Target, the heavy-metal-associated domain-containing protein of a Chloroflexota bacterium (possibly one domain of it): MATEITLEVPAVHCDSCVKTITRTLQALPTVVIADADPLTKLVRLEFEESAVSIGDIREALDEVGFSAED

Starting nanobody, numbered sequentially rather than by an antibody scheme: QVQLVESGGGSVQAGGSLRLSCAASGYISDFLAVGWFRQAPGKEREGVAALDLVFDTPYYADSVKGRFTVSLDNAKNTVYLQMNSLKPEDTALYYCAAAASYKRLKLRVENYDYWGQGTQVTVSA

Predicted starting complex, target first:
């Protein structure tokens, strides 16, 4: 059962930011990026809560400098 | 301003091959995806092949799988579409397109931000 969320990532503003976020998050189990837009700063993704938590996702973003807002 | 220019179109007989090229005014590697689309007379523009530039993964429409190959030559800053075993149904105006955002669905027209003017491919029976 996949969960879909949208995260706001204020530091994202260009293609290399989006590439970093996408590579970082899709390295996590079950995570798929549906949409990441450097203009809106929104990242929409899907994941299986049985394999990865929202906390794991937020931590992965924190480690690469692209923390998500609450 | 990003400009995309297609070339390599022409006329061939069914079973033939053509290679399309797409040159960009900026670095192609700075986009999140590049793709080839086509529009036959009286039909909607449809996705043909695309390259995910984050994971270097190709995507193809079912109608061209095994016949078409998309690739990028970073040194020449050029995207190619190799078209083999061409059919009359492949006759269309072919467009190069590039995306400035990441979208999972690579063959959707609405997911692309920059477009070339197109190059004509005509395949006769």

All structures and outcomes below came from computation, and none was measured in an experiment.

## Step 1: S101A

Predicted affinity for S101A: improved. In the binder's CDR3, Ser101 had rested against Asp37, on a strand of the target, and alanine kept that contact. The serine hydroxyl had shown no hydrogen bond to the target, so removing it may have spared the cost of shielding a polar group from water. S101A was carried forward, and this variant became the incumbent, the best design so far.

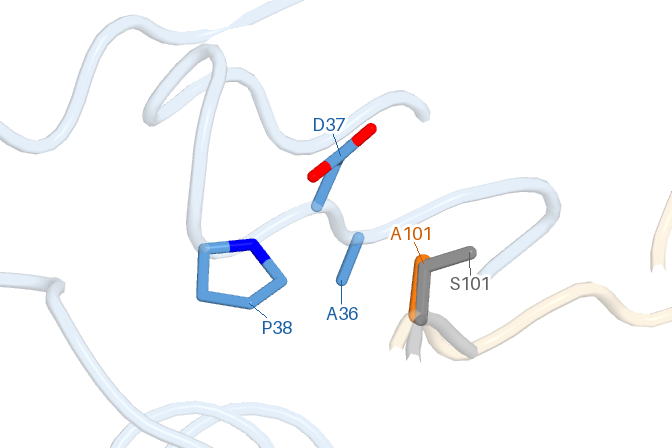
S101A beside target Ala36, Asp37 and Pro38, with the old side chain in gray, the new one in orange and target residues in blue. Throughout, dashed lines are the polar contacts of just the one model drawn; the text follows the consensus of the predictions, so the two can differ.

## Step 2: D30E and Y102H

In the D30E/Y102H variant, predicted recognition of the target was far poorer. Binder Asp30, in CDR1, had sat near the like charge of target Asp15. Binder Tyr102, in CDR3, had lain against target Thr22 and Ile33 while its backbone hydrogen-bonded to that of Ala36.

The variant could not be placed reliably on the target, so its contacts were unknown. Glutamate retained the negative charge and histidine offered a smaller, more polar ring, but their effects could not be separated. Both were dropped.

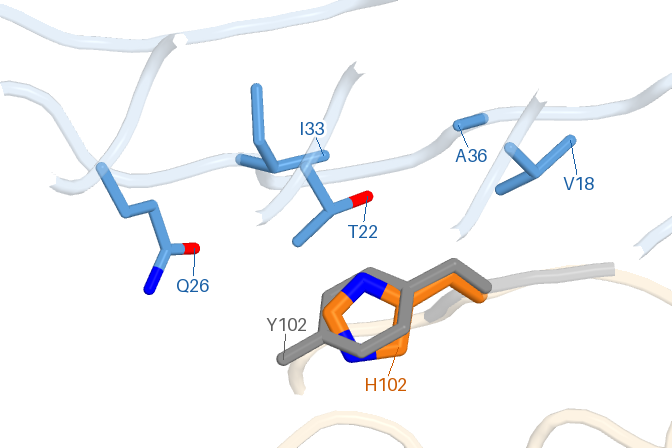
Y102H with target Val18, Thr22, Gln26, Ile33 and Ala36.

## Step 3: D30S and L53M

Once D30S and L53M were introduced, the nanobody became a tighter binder in the prediction. Ser30 only grazed target Asp15 and lacked the charge that had opposed it. In CDR2, Leu53 had brushed Lys19 and Arg23 on the target's helix, whereas Met53 brushed Lys19 alone.

Relief of charge repulsion was a plausible explanation, although neither mutation was tested alone and the methionine may have contributed. Both joined S101A in the incumbent.

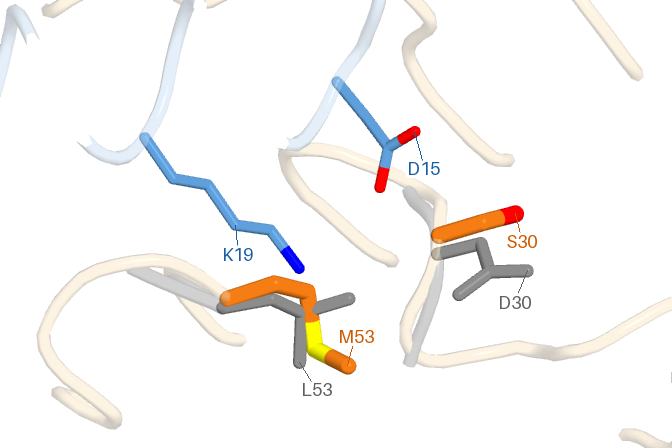
D30S and L53M near target Asp15 and Lys19.

## Step 4: V54S and Y102N

The combined V54S and Y102N change seemed to hurt predicted binding severely. Binder Val54, in CDR2, had nestled against Lys19, Thr22 and Arg23 of the target's helix, and binder Tyr102 had reached from that same Thr22 to the strand residue Ile33.

No dependable binding arrangement emerged for the variant. Both mutations put small polar groups where nonpolar surface had met the target, which probably weakened packing, but this step could not apportion the loss. The incumbent stayed.

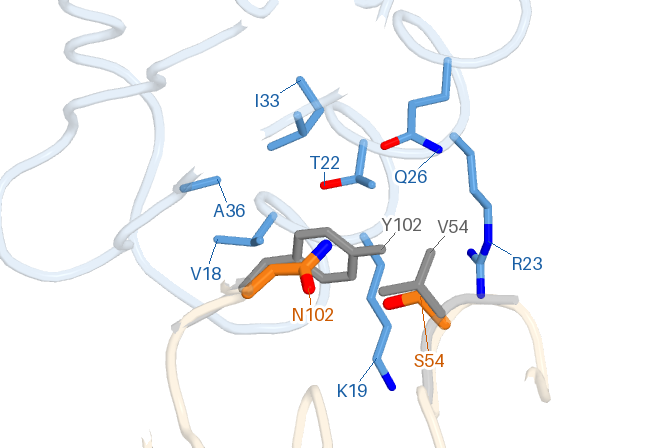
Y102N and V54S, laid onto the earlier design's pose, with target Val18, Lys19, Thr22, Arg23, Gln26, Ile33 and Ala36.

## Step 5: F31S and R104S

The F31S/R104S variant showed essentially unchanged binding in the prediction. Binder Phe31, in CDR1, had only skimmed target Lys19, and serine did the same. Binder Arg104, in CDR3, had contacted target Val32 and Ala34, formed a salt bridge with Glu46, and shared a backbone hydrogen bond with Ala34.

Ser104 gave up Val32 and the salt bridge but kept both the contact and the backbone bond with Ala34. This suggested that the arginine side chain was dispensable, unless F31S had offset its loss. Neither mutation was adopted.

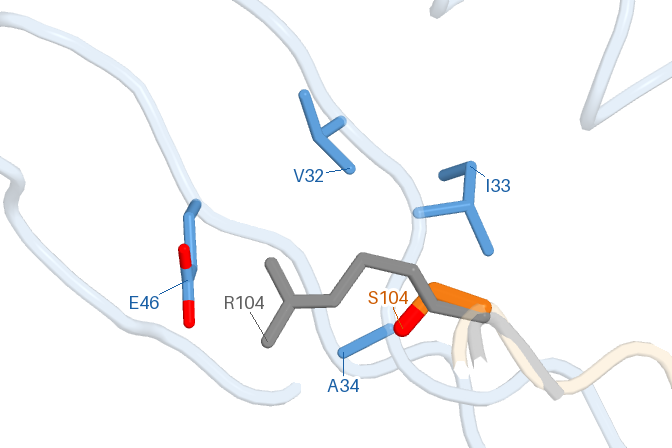
R104S with target Val32, Ile33, Ala34 and Glu46.

## Step 6: Y102N

All told, the Y102N variant was predicted to bind the target much more weakly. Where binder Tyr102 had spanned target Thr22 and Ile33 and bonded to the Ala36 backbone, the asparagine variant had no trustworthy position on the target.

A short amide presumably could not replace a broad ring between helix and strand. Y102N was thus sufficient for a loss like that of step 4, which left the effect of V54S unknown. Tyrosine was retained.

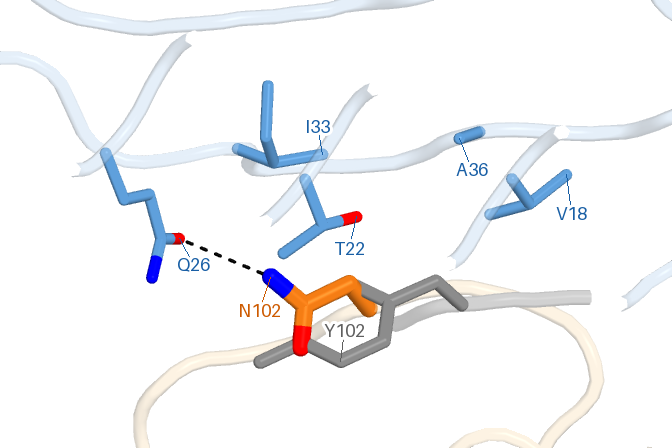
Y102N with target Val18, Thr22, Gln26, Ile33 and Ala36.

## Step 7: L32V and M53Q

Predicted affinity for L32V with M53Q: badly compromised. Binder Leu32, in CDR1, had covered Asp15, Val18 and Lys19 on the target's helix, and the shorter valine no longer reached Lys19. Binder Gln53 exchanged methionine's faint contact with Lys19 for a hydrogen bond involving the backbone, made with target Arg23. Binder Phe31 also gained a backbone hydrogen bond to Lys19.

The new bonds did not rescue the variant. Reduced nonpolar packing at position 32 may have mattered, though a cost from glutamine could not be excluded. The pair was discarded.

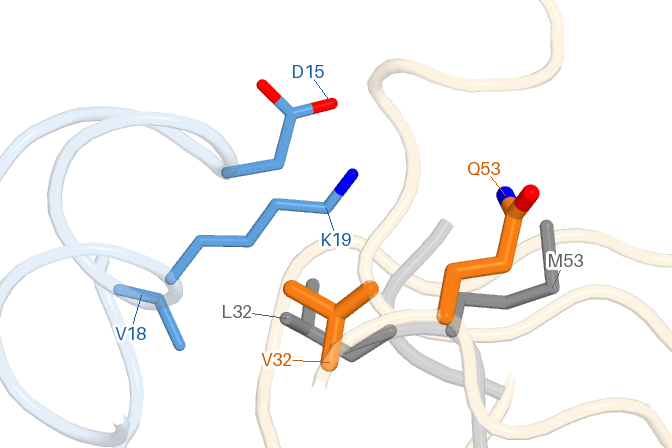
L32V and M53Q with target Asp15, Val18 and Lys19.

## Step 8: S30I and R104L

In the S30I/R104L variant, computed recognition of the target was much poorer. Binder Ile30, like serine, made only glancing contact with target Asp15. Binder Leu104 preserved the contacts with Val32 and Ala34 and the backbone bond to Ala34, but lost the salt bridge to Glu46.

That bridge had also vanished in step 5 without an evident penalty, so the contacts did not explain so large a drop. Either hydrophobic side chain might have suited its surroundings poorly. Neither was kept.

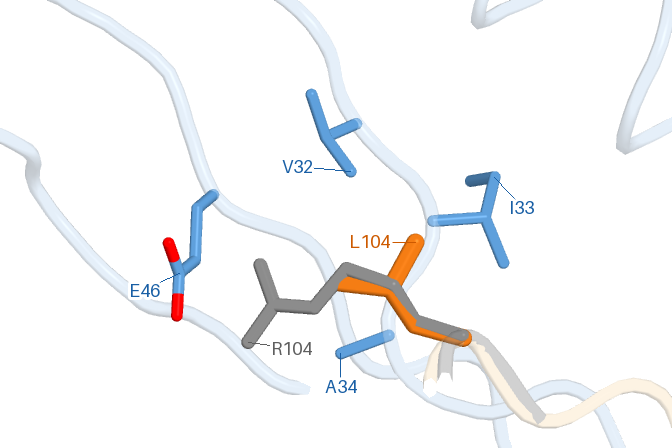
R104L with target Val32, Ile33, Ala34 and Glu46.

## Step 9: K103H

Once K103H was introduced, the nanobody was expected to bind more tightly. In CDR3, Lys103 had leaned on target Asp35 and formed a salt bridge with it. Histidine replaced these interactions with a hydrogen bond to the same strand residue.

Exposed salt bridges often contribute little, since water competes for both charges and a long side chain must lose mobility. The compact imidazole may have satisfied Asp35 at lower cost. K103H was added to the incumbent.

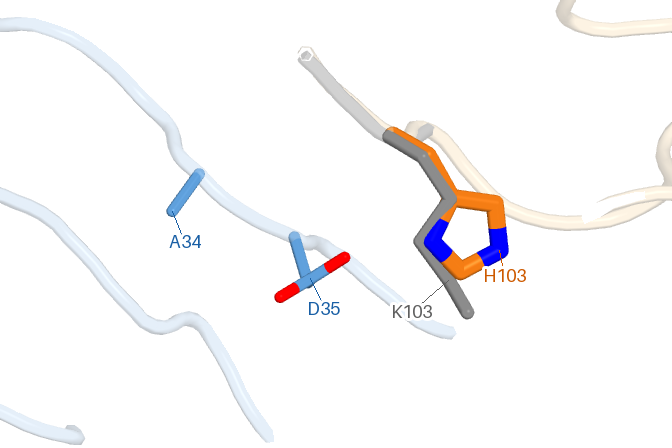
K103H beside target Ala34 and Asp35.

## Step 10: H103Y

The H103Y change seemed to hurt, going by the prediction. Binder Tyr103 lay against target Asp35 but did not reproduce histidine's hydrogen bond. Taken with the lysine result, this suggested that the carboxylate favored a compact, well-placed polar partner over a larger side chain resting on it. His103 remained.

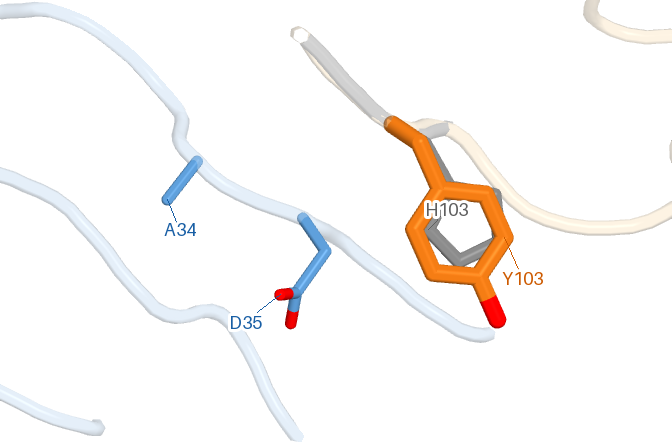
H103Y beside target Ala34 and Asp35.

## Step 11: L32R and F55H

The L32R/F55H variant showed far poorer predicted binding. Binder Leu32 had contacted target Asp15, Val18 and Lys19, while Phe55, in CDR2, had covered Thr22, Arg23 and Gln26 farther along the helix.

The variant's placement was too uncertain for its contacts to be read. Arginine might have paired with Asp15, but it would also have brought a positive charge near Lys19 and the nonpolar Val18. Histidine offered less hydrophobic surface than phenylalanine. Either could have been responsible, and both were rejected.

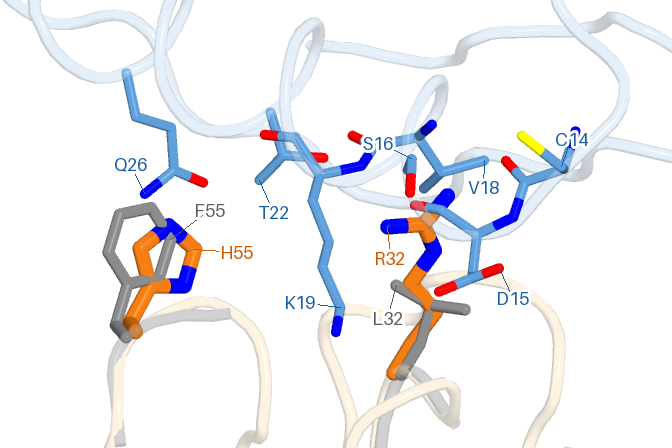
L32R and F55H, laid onto the earlier design's pose, with target residues including Asp15, Val18, Lys19, Thr22 and Gln26.

## Step 12: Y102L

All told, the Y102L variant bound the target more weakly in the model. Binder Leu102 kept tyrosine's contacts with target Thr22 and Ile33 and the backbone bond to Ala36, and it also reached Val18. Elsewhere, binder Val54 lost its packing against Arg23.

The penalty was milder than with asparagine, consistent with a site that preferred nonpolar side chains. A branched chain may nonetheless have seated the binder less well than a flat ring. The incumbent kept Tyr102.

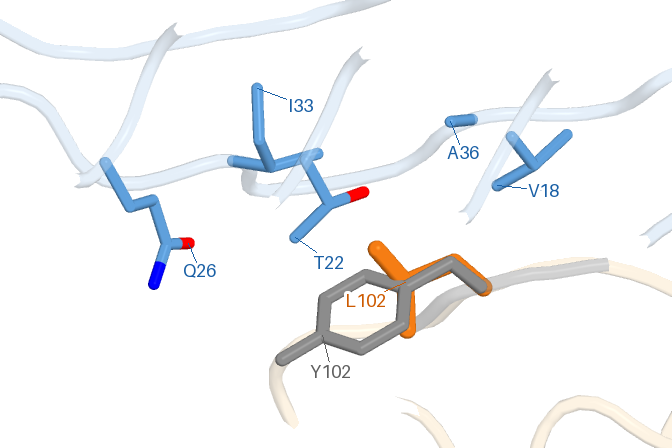
Y102L with target Val18, Thr22, Gln26, Ile33 and Ala36.

## Step 13: S30W

Predicted affinity for S30W: compromised. In the current incumbent, binder Ser30 lightly touched target Asp15 and Lys19, whereas tryptophan grazed only Asp15. So small a difference in contacts hardly explained the outcome. The large indole found no new packing and may have been a liability at this charged edge of the interface. It was not carried forward.

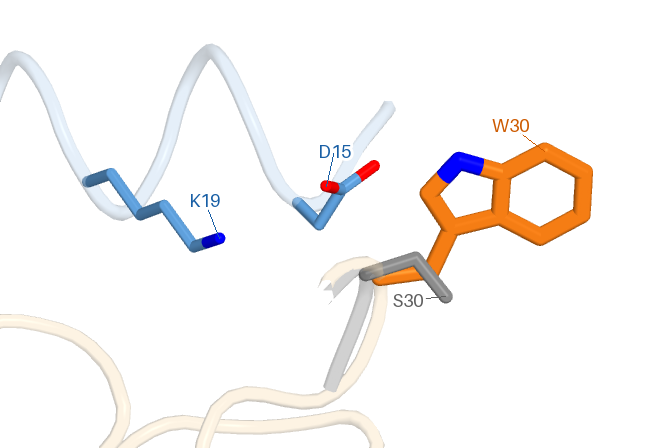
S30W near target Asp15 and Lys19.

## Step 14: Y102F

In the Y102F variant, predicted recognition of the target was intact. Binder Phe102 matched tyrosine's contacts with target Thr22 and Ile33 and retained the backbone bond to Ala36. The hydroxyl therefore appeared to add little, with the six-membered ring doing the work. As there was no clear gain, the incumbent was unchanged.

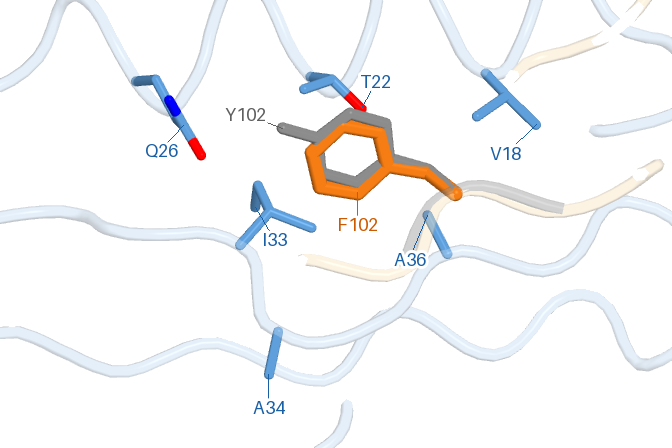
Y102F with target Val18, Thr22, Gln26, Ile33, Ala34 and Ala36.

## Step 15: Y102W

Once Y102W was introduced, the nanobody became a much weaker binder in the prediction. Binder Trp102 still met target Thr22 and Ile33 and bonded to the Ala36 backbone. Meanwhile, binder His103 gained packing against Asp35, and binder Phe55 lost its contact with Gln26.

These shifts hinted that the larger indole had nudged the binder out of its earlier fit, although they did not fully account for the size of the loss. Aromatic character alone was apparently insufficient, and the mutation was dropped.

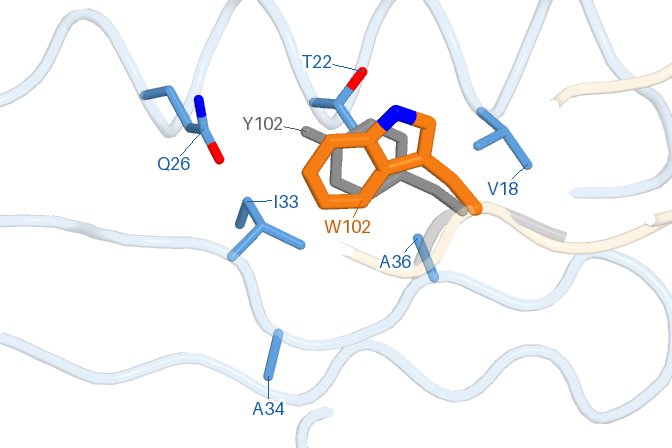
Y102W with target Val18, Thr22, Gln26, Ile33, Ala34 and Ala36.

## Step 16: S30Q

The S30Q change seemed to do next to nothing to predicted binding. Binder Gln30 brushed target Asp15 and lost serine's slight contact with Lys19. Tryptophan had shown the same contacts and fared worse, which suggested that an uncharged polar side chain mattered more here than touching Lys19. Ser30 stayed.

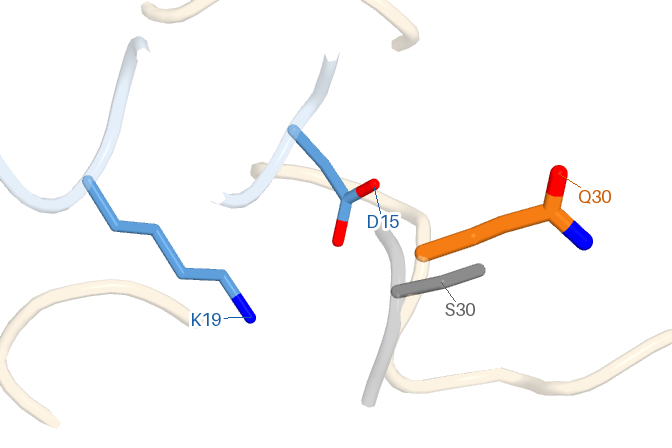
S30Q near target Asp15 and Lys19.

## The final design and the target's preferences

The best design overall came from step 9 and carried D30S, L53M, S101A and K103H. It was predicted to bind far better than the starting nanobody, with a confidently modelled interface.

Final sequence: QVQLVESGGGSVQAGGSLRLSCAASGYISSFLAVGWFRQAPGKEREGVAALDMVFDTPYYADSVKGRFTVSLDNAKNTVYLQMNSLKPEDTALYYCAAAAAYHRLKLRVENYDYWGQGTQVTVSA

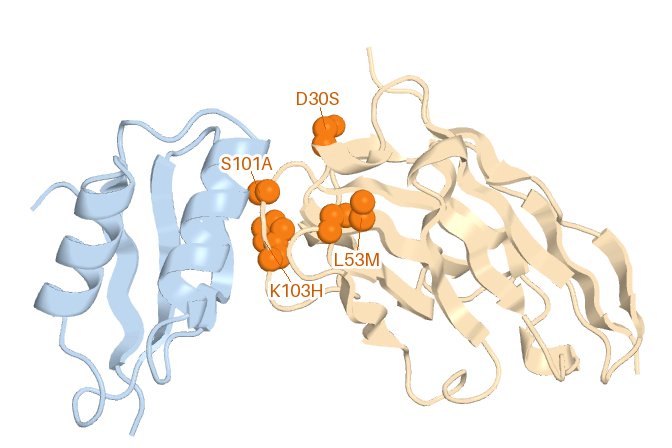
The final complex, with the target in pale blue, the binder in pale orange and side chains that differ from the start as orange spheres.

On the target's helix, the predictions favored retaining nonpolar cover from binder Leu32, Val54 and Phe55, running from target Asp15 to Gln26. Binder Ser29 and Val54 added backbone hydrogen bonds with Lys19 and Arg23, respectively. Shorter or more polar replacements at 32, 54 and 55 fared badly, though always alongside another mutation.

Between helix and strand, the clearest preference was for tyrosine or phenylalanine at binder position 102, against target Thr22 and Ile33. Along the strand, the predictions favored alanine over serine at 101 beside Asp37, and histidine at 103 to hydrogen-bond with Asp35. The backbones of binder residues 102 and 104 paired with target Ala36 and Ala34. Arg104 also reached Glu46, but that salt bridge was not shown to be necessary. At binder position 30, an uncharged polar residue such as serine or glutamine suited the neighborhood of target Asp15.

The predictions argued against asparagine, leucine or tryptophan at 102, tyrosine at 103 and tryptophan at 30. Less certainly, they also disfavored a negative charge at 30 and the pairing of Ile30 with Leu104.